Mutating a minibinder against the Heimdallarchaeum UPF0235 protein K9W46_05680

The starting design is a three-helix minibinder of 63 residues, set against the UPF0235 protein K9W46_05680 from Heimdallarchaeum, or possibly one domain of it. Every structure and binding outcome here is predicted by computation, and none has been measured.

Target sequence: MQQQQDSLPKYKVRKLFSHPYFSIKKQSIFLKIYVKTRSPKEKIVVEEDKVVVFVKKPPDKGKANKEIISFLSKELNCSSNDIEIVSGMKSHFKTLKIDNKSEEEIIKFLERFKE

Starting binder sequence: SAPPLSAKATFAQMRARSRINRALEKGLVSSKKLLRRLIRAAENPGTSARELNEIAAEIKREQ

The two are predicted to dock like this:
């Protein structure tokens, strides 16, 4: 007797809806940002198509990268160990892996800085 | 002039999407009818937060 369970594909059941600024993989958030260095102030601006992070340090020797992690961990109220730049170390477009934050927490965080 | 869809509407959609994603992950959607409705909603990126919240309420009601 061949009784196939009439169930939907497992891949579609995990995460049916995606988000424009970040993705979720293996319980980690992958947030895409665009970095502007040498700014007079640290700030975050959520635009329609990207999250812009302004930092004061120059880009060279990882100074801006360290400031990004420090600034975002403070704004997210998490440890700097929970944030890692996993792509774009030398690019304005970066992907951050964020641990120990839920999908809802990231959405609320981004909403604070929408234009 | 009319602006594009507001950021407020976009975040309302994201919150509704997140609630449904979590329900799916927890296995709280057992009805094929509801799951087909969700797939149809996902195929239309313009599905409103209102419509998504209505589906979420139906999921909760079937608990």
């Amino acid at each position: 007797m061949q009784q196939q369970q009439d169930s939907l594909p497992k891949y579609k059941v995990r995460k049916l809806f995606s988000h424009p600024y970040f993705s979720i993989k293996k319980q980690s958030i992958f947030l895409k940002i665009y970095v502007k260095t040498r700014s007079p102030k640290e700030k975050i601006v959520v635009e329609e198509d990207k999250v812009v992070v302004f930092v004061k340090k120059p880009p060279d020797k990882g100074k801006a990268n360290k400031e990004i992690i420090s600034f975002l961990s403070k704004e997210l109220n998490c440890s700097s160990n929970d944030i890692e730049i996993v792509s774009g170390m030398k690019s304005h477009f970066k992907t951050l892996k964020i641990d120990n934050k839920s999908e809802e927490e990231i959405i609320k965080f981004l909403e604070r800085f929408k234009e | 002039s009319a602006p594009p869809l507001s950021a407020k509407a976009t975040f309302a959609q994201m919150r509704a999407r997140s609630r449904i994603n979590r329900a799916l992950e927890k296995g709280l959607v057992s009805s094929k009818k509801l799951l087909r409705r969700l797939i149809r909603a996902a195929e239309n990126p313009g599905t409103s937060a209102r419509e998504l919240n209505e589906i979420a309420a139906e999921i909760k009601r079937e608990q």

Most of the contacts come from the binder's first helix. Its F11 and M14 lie against a largely hydrophobic patch that includes the target's Y21, F22, V46, I107 and L110, while its R15 and R22 form salt bridges with E111 and E104 on a target helix. The binder's N21 hydrogen-bonds to the target's E103 and to the backbone of a long target loop at L16 and F17. Side chains from all three binder helices gather around the target's F17. Each variant is made from the working design, the best so far, and compared with it.

1. After R17F, the predicted affinity for the target is lower. In the binder's first helix, R17 lies against the target's F17 and hydrogen-bonds to the backbone of its S18. Phenylalanine cannot donate that bond and is less flexible, but the variant has no reliable placement on the target, so the cause is uncertain. We keep the starting design.

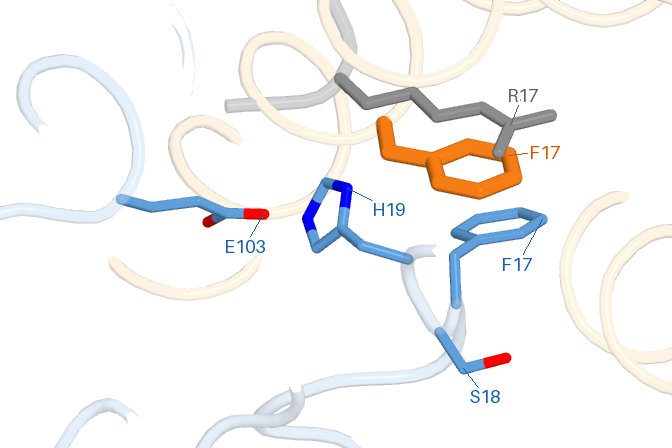
R17F beside the target's F17, S18, H19 and E103, with the old side chain in gray, the new one in orange and target residues in blue. Dashes in these pictures mark polar contacts in a single prediction; the text goes by what most predictions agree on, which may be fewer bonds.

2. In this model, M14L+I39V appears to leave the binder worse at binding the target. The binder's M14 fits among the target's H19, P20, Y21, F22 and I107, and I39, in the second helix, meets the target's L8. Both replacements stay hydrophobic but have less reach. With two mutations and no trustworthy pose, we cannot assign the loss, and neither is kept.

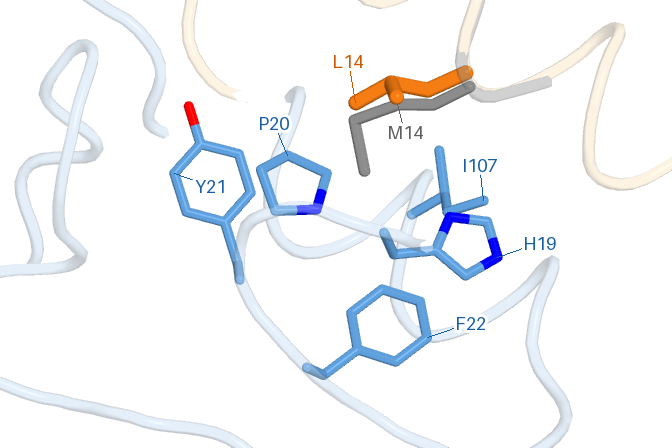
M14L with the target's H19, P20, Y21, F22 and I107.

3. Our model estimates that N21L greatly diminishes binding. The binder's asparagine bonds to both the target's loop backbone and its E103. Leucine is similar in size but has no amide, so it would probably leave those polar groups covered and without a partner. The complex cannot be modelled with confidence, and N21 stays.

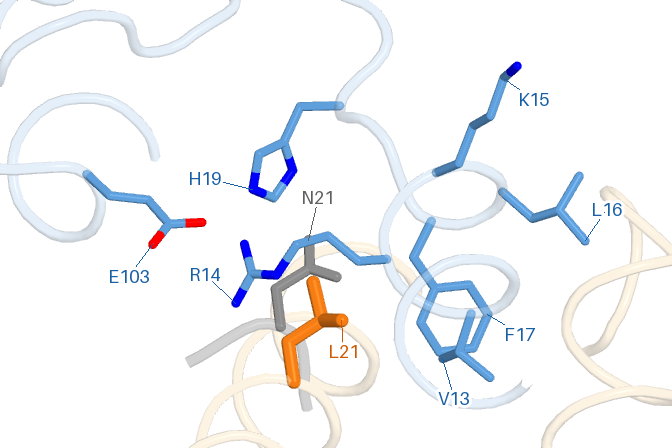
N21L near the target's K15, L16, F17 and E103.

4. Within the binder, the N21I change sharply decreases predicted affinity. Again no dependable pose emerges. Isoleucine branches closer to the backbone than leucine yet fares similarly, which suggests that the trouble is the missing hydrogen bonds more than one particular shape. The mutation is dropped.

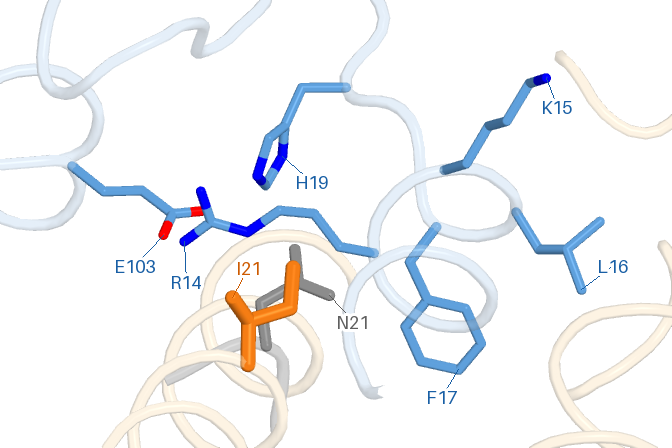
N21I alongside the target's K15, L16, F17 and E103.

5. After A7S+R17K, the computed affinity is about the same. The binder's S7 touches the target's K114 just as alanine does. Lysine at position 17 still lies along the target's F17, though the bond to the S18 backbone is gone, so that bond looks dispensable in this pair. The working design is unchanged.

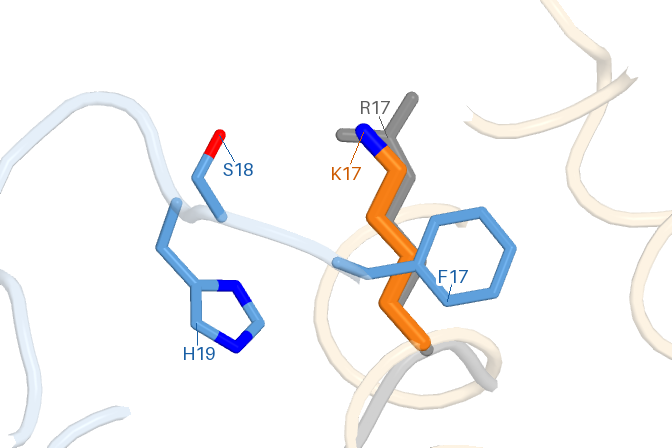
R17K next to the target's F17, S18 and H19.

6. In this model, R15H appears to make the binder better at binding the target. Arginine's salt bridge to the target's E111 gives way to histidine hydrogen bonds with both E104 and E111, and the ring rests against I107. The binder's R22 loses its salt bridge to E104. A compact ring with a nitrogen on either side seems to suit this spot, reaching the glutamates while covering the hydrophobic residue between them. This becomes the working design.

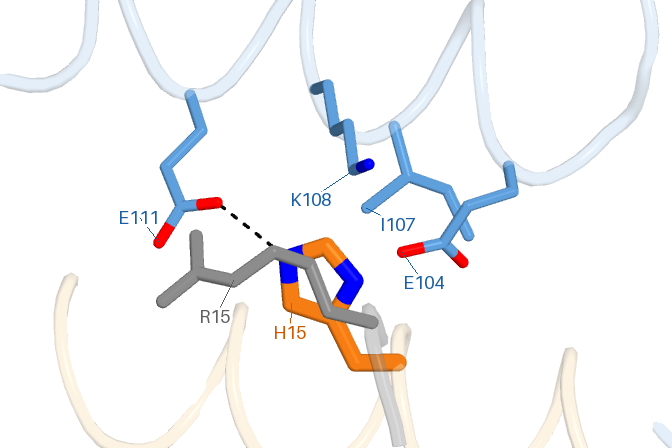
R15H among the target's E104, I107, K108 and E111.

7. Our model estimates that H15I weakens binding. Isoleucine keeps the contact with the target's I107 but cannot bond to either glutamate, and the binder's S18 also loses a hydrogen bond to E104. The binder's R19 picks up E104, at the price of approaching the target's like-charged K108. Hydrophobic contact alone is apparently not enough here, and we retain H15.

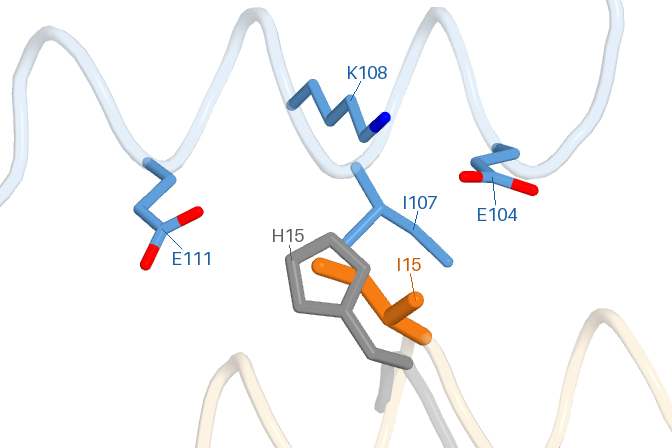
H15I with the target's E104, I107, K108 and E111.

8. Within the binder, H15R+R61K greatly reduces the expected affinity. The salt bridges from the binder's R15 and R22 to the target's E111 and E104 return, replacing histidine's hydrogen bonds and its contact with I107. Position 61, in the third helix, has no consistent contact with either side chain. Since variant 6 isolates the histidine's advantage, the reversion is the likelier cause. Neither mutation is carried forward.

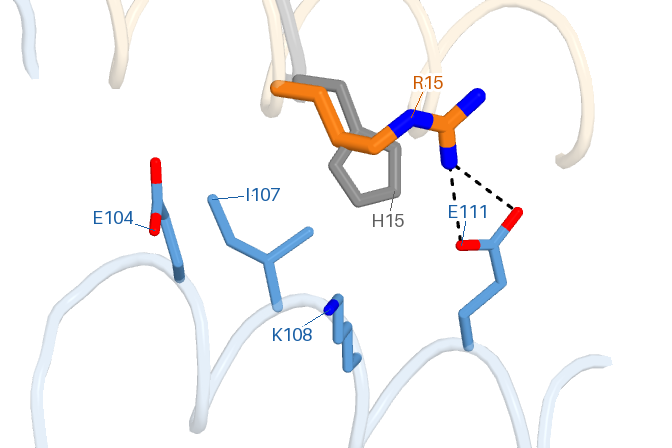
H15R facing the target's E104, I107, K108 and E111.

9. After R17K+A42Q, the predicted affinity is higher. The binder's K17 gives up the bond to the target's S18 backbone and lies against its F17 and H19. From the second helix, Q42 keeps alanine's contact with F17 and adds a hydrogen bond to the backbone of the target's K15. Meanwhile the binder's N21 loses its bond to the L16 backbone, and its E25 no longer pairs with K15. Glutamine's new grip on the loop is a plausible source of the gain, given variant 5, but it is never tested alone. Both mutations join H15 in the working design.

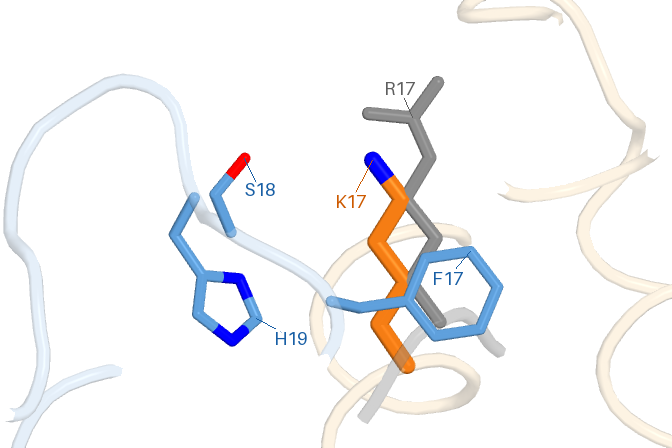
R17K against the target's F17, S18 and H19.

10. In this model, K32E appears to leave the binder no better or worse at binding. In the second helix, K32 only grazes the target's Y11, whereas glutamate ends up near the target's similarly charged D6. The binder's L28 loses its contacts with target residues K10 to K12, and its K17 gains a bond to the S18 backbone. This edge of the interface seems able to rearrange at little cost. We stay with K32.

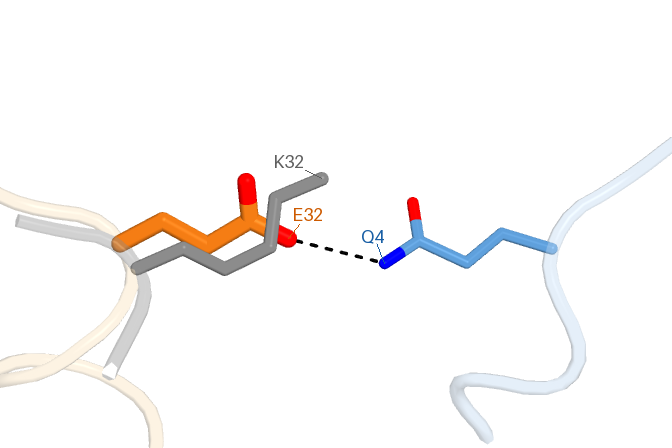
K32E near the target's Q4, with the old binder laid onto the new pose.

11. Our model estimates that E25R leaves binding essentially unchanged. The binder's E25 just brushes the target's L16, while arginine reaches a salt bridge with E103. Exposed ion pairs often yield little because water already satisfies both charges, which may be the case here. The mutation is not adopted.

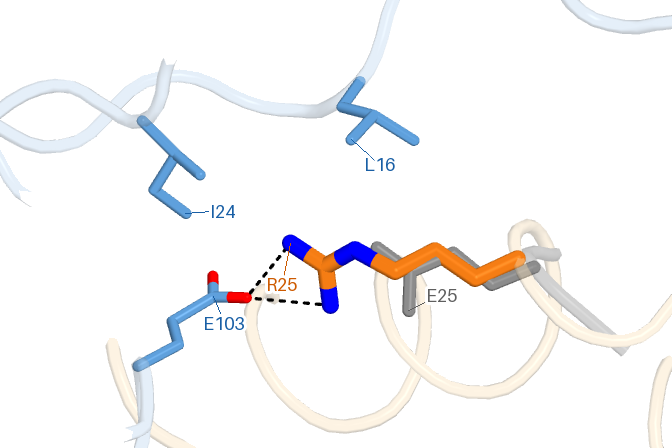
E25R with the target's L16, I24 and E103.

12. Within the binder, the F11L change causes a large drop in predicted affinity. Leucine still meets the target's L110, E111 and K114, but no longer reaches Y21, V46 or I107. The binder's T10 comes against the target's P20 and Y21, and its A7 leaves K114. The pocket appears to need the size and flat face of the aromatic ring, so F11 stays.

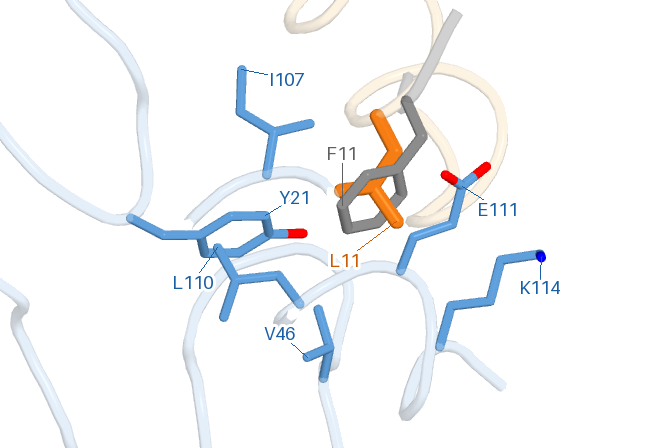
F11L among the target's Y21, V46, I107, L110, E111 and K114.

13. After L35I, the modelled affinity is much the same. Either side chain, projecting from the binder's second helix, rests against the target's Y11. That contact seems indifferent to where the chain branches, and the working design keeps leucine.

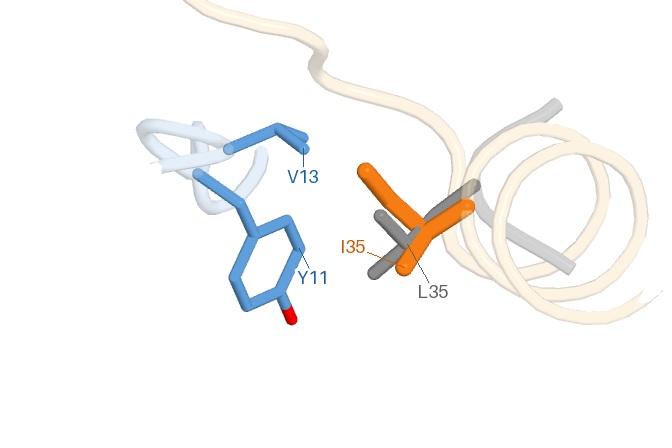
L35I beside the target's Y11 and V13.

14. In this model, N21G+L52F appears to leave the binder far worse at binding. Glycine forfeits the hydrogen bonds to the target's F17 backbone and E103, and it also tends to destabilize a helix. In the binder's third helix, F52 fails to keep leucine's contact with the target's F17. Neither position now engages the target consistently, and the binder shifts. The result fits the earlier losses at position 21, though L52F may contribute. Both are discarded.

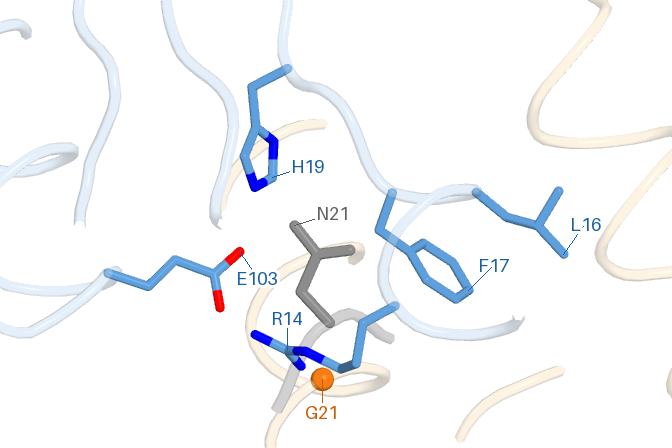
N21G near the target's L16, F17, H19 and E103.

15. Our model estimates that E25R+L35I makes no real difference to binding. The binder's R25 again pairs with the target's E103, while its I35 slips off Y11 and only skims V13. Two mutations that are neutral separately remain neutral together, and we take neither.

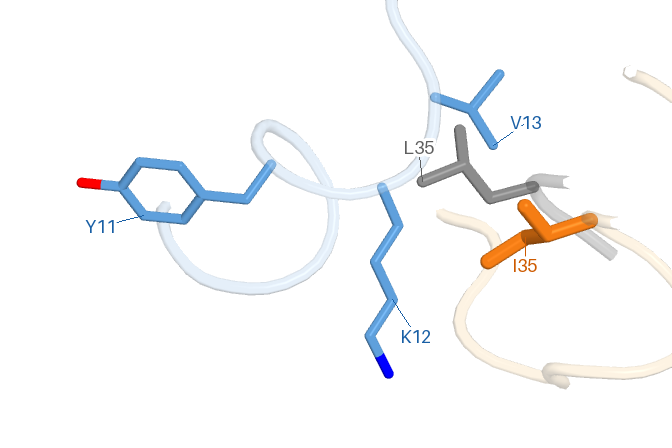
L35I with the target's Y11, K12 and V13.

16. Within the binder, N21M+V29F greatly lowers the computed affinity. Methionine touches the target's R14 and abandons asparagine's hydrogen bonds. In the binder loop after the first helix, V29 makes a backbone-to-backbone bond with the target's Y11, which F29 does not maintain. The binder's Q42 also loses the target's F17. Either mutation could be costly, although the loss matches every other replacement of N21. The working design stands.

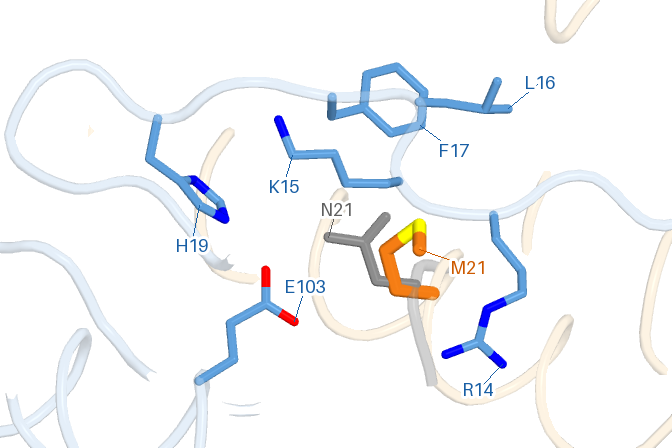
N21M alongside the target's R14, K15, L16, F17 and E103.

17. After A7L+K17E, the predicted affinity is much lower. The binder's L7 extends beyond the target's K114 to E48 and E115. Its E17 hydrogen-bonds to the target's S18 but leaves F17 and H19. The whole binder moves, separating its M14 from the target's P20 and its I20 from F17. The new contacts seem a poor exchange for the original seating, but we cannot say whether the added bulk or the reversed charge is responsible. Neither is retained.

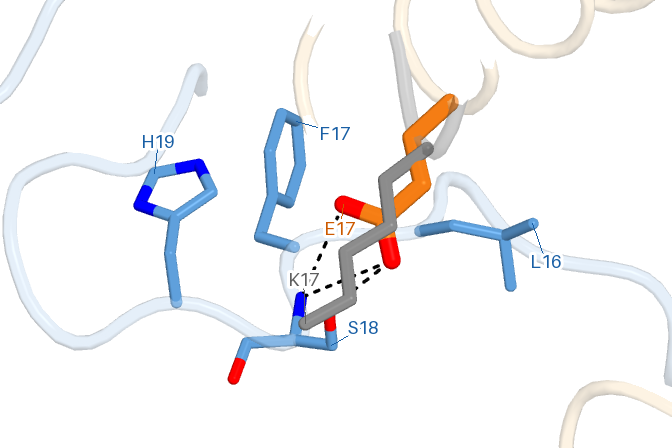
K17E next to the target's L16, F17, S18 and H19.

18. In this model, P3K appears to leave the binder about equally good at binding. Position 3 lies in the binder's N-terminal tail, and neither proline nor lysine makes a lasting contact with the target. We leave the proline in place.

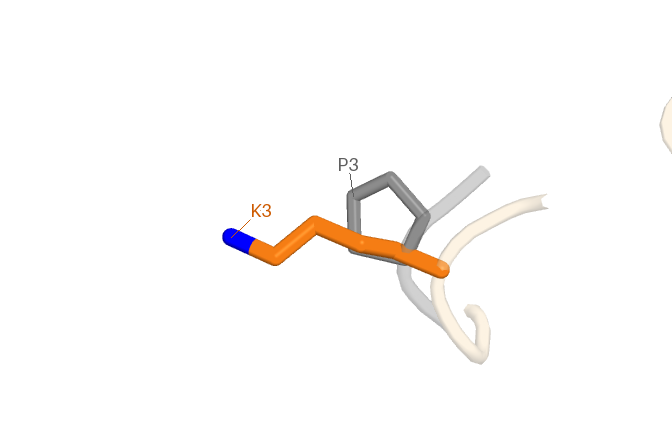
P3K, with no target residue close enough to be drawn.

19. Our model estimates that L24V+Q42V diminishes binding. The binder's L24 sits against the target's V13 and L16, which the shorter valine hardly reaches. Its V42 keeps the target's F17 but cannot bond to the K15 backbone, and its K17 loses touch with H19. Both mutations plausibly loosen the hold on the target loop, and their shares cannot be separated. Both are set aside.

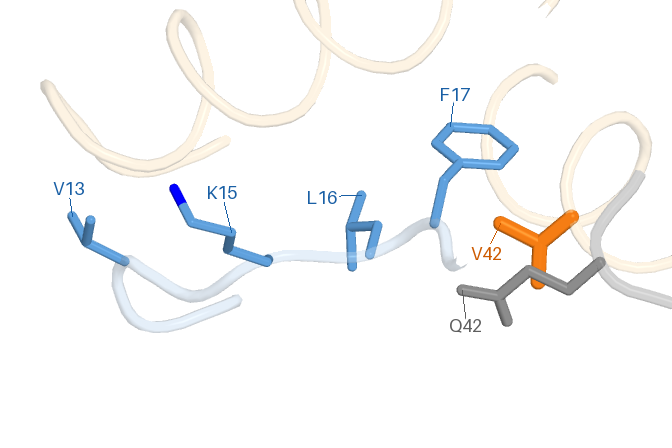
Q42V with the target's V13, K15, L16 and F17.

The best design overall is variant 9, which carries R15H+R17K+A42Q and is predicted to bind far better than the starting design, with a confidently modelled interface.

Final binder sequence: SAPPLSAKATFAQMHAKSRINRALEKGLVSSKKLLRRLIRAQENPGTSARELNEIAAEIKREQ

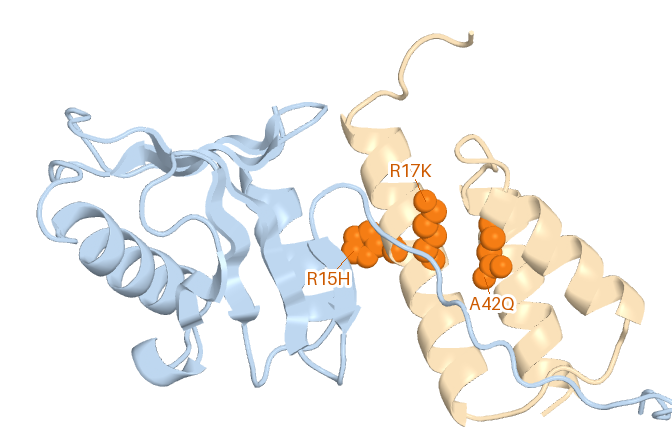
The whole final complex, with the target in pale blue, the binder in pale orange and the side chains that differ from the start as orange spheres.

The predictions favor a binder that fills this target's hydrophobic patch and hydrogen-bonds to the groups beside it. Binder position 11 wants a large aromatic ring reaching the target's Y21, V46 and I107, with methionine retained next to it at 14. At 15, histidine is preferred to arginine or isoleucine, apparently because it bridges the target's E104 and E111 while covering I107. At 21, asparagine links the target's loop backbone to E103, and every variant that replaces it is predicted to be much weaker.

Along the target loop, the favored arrangement has lysine at binder position 17, leucine at 24 and glutamine at 42, with the binder's I20, L38, A41 and L52 enclosing the target's F17. The preferences at 14, 24, 42 and 52 are less certain, as they rest on paired mutations. The predictions argue against shrinking the hydrophobic anchors, putting nonpolar side chains at 15 or 21, and placing phenylalanine, or possibly glutamate, at 17. Binder positions 3, 25, 32 and 35 tolerate the substitutions tried, and an extra salt bridge at the rim brings no predicted gain.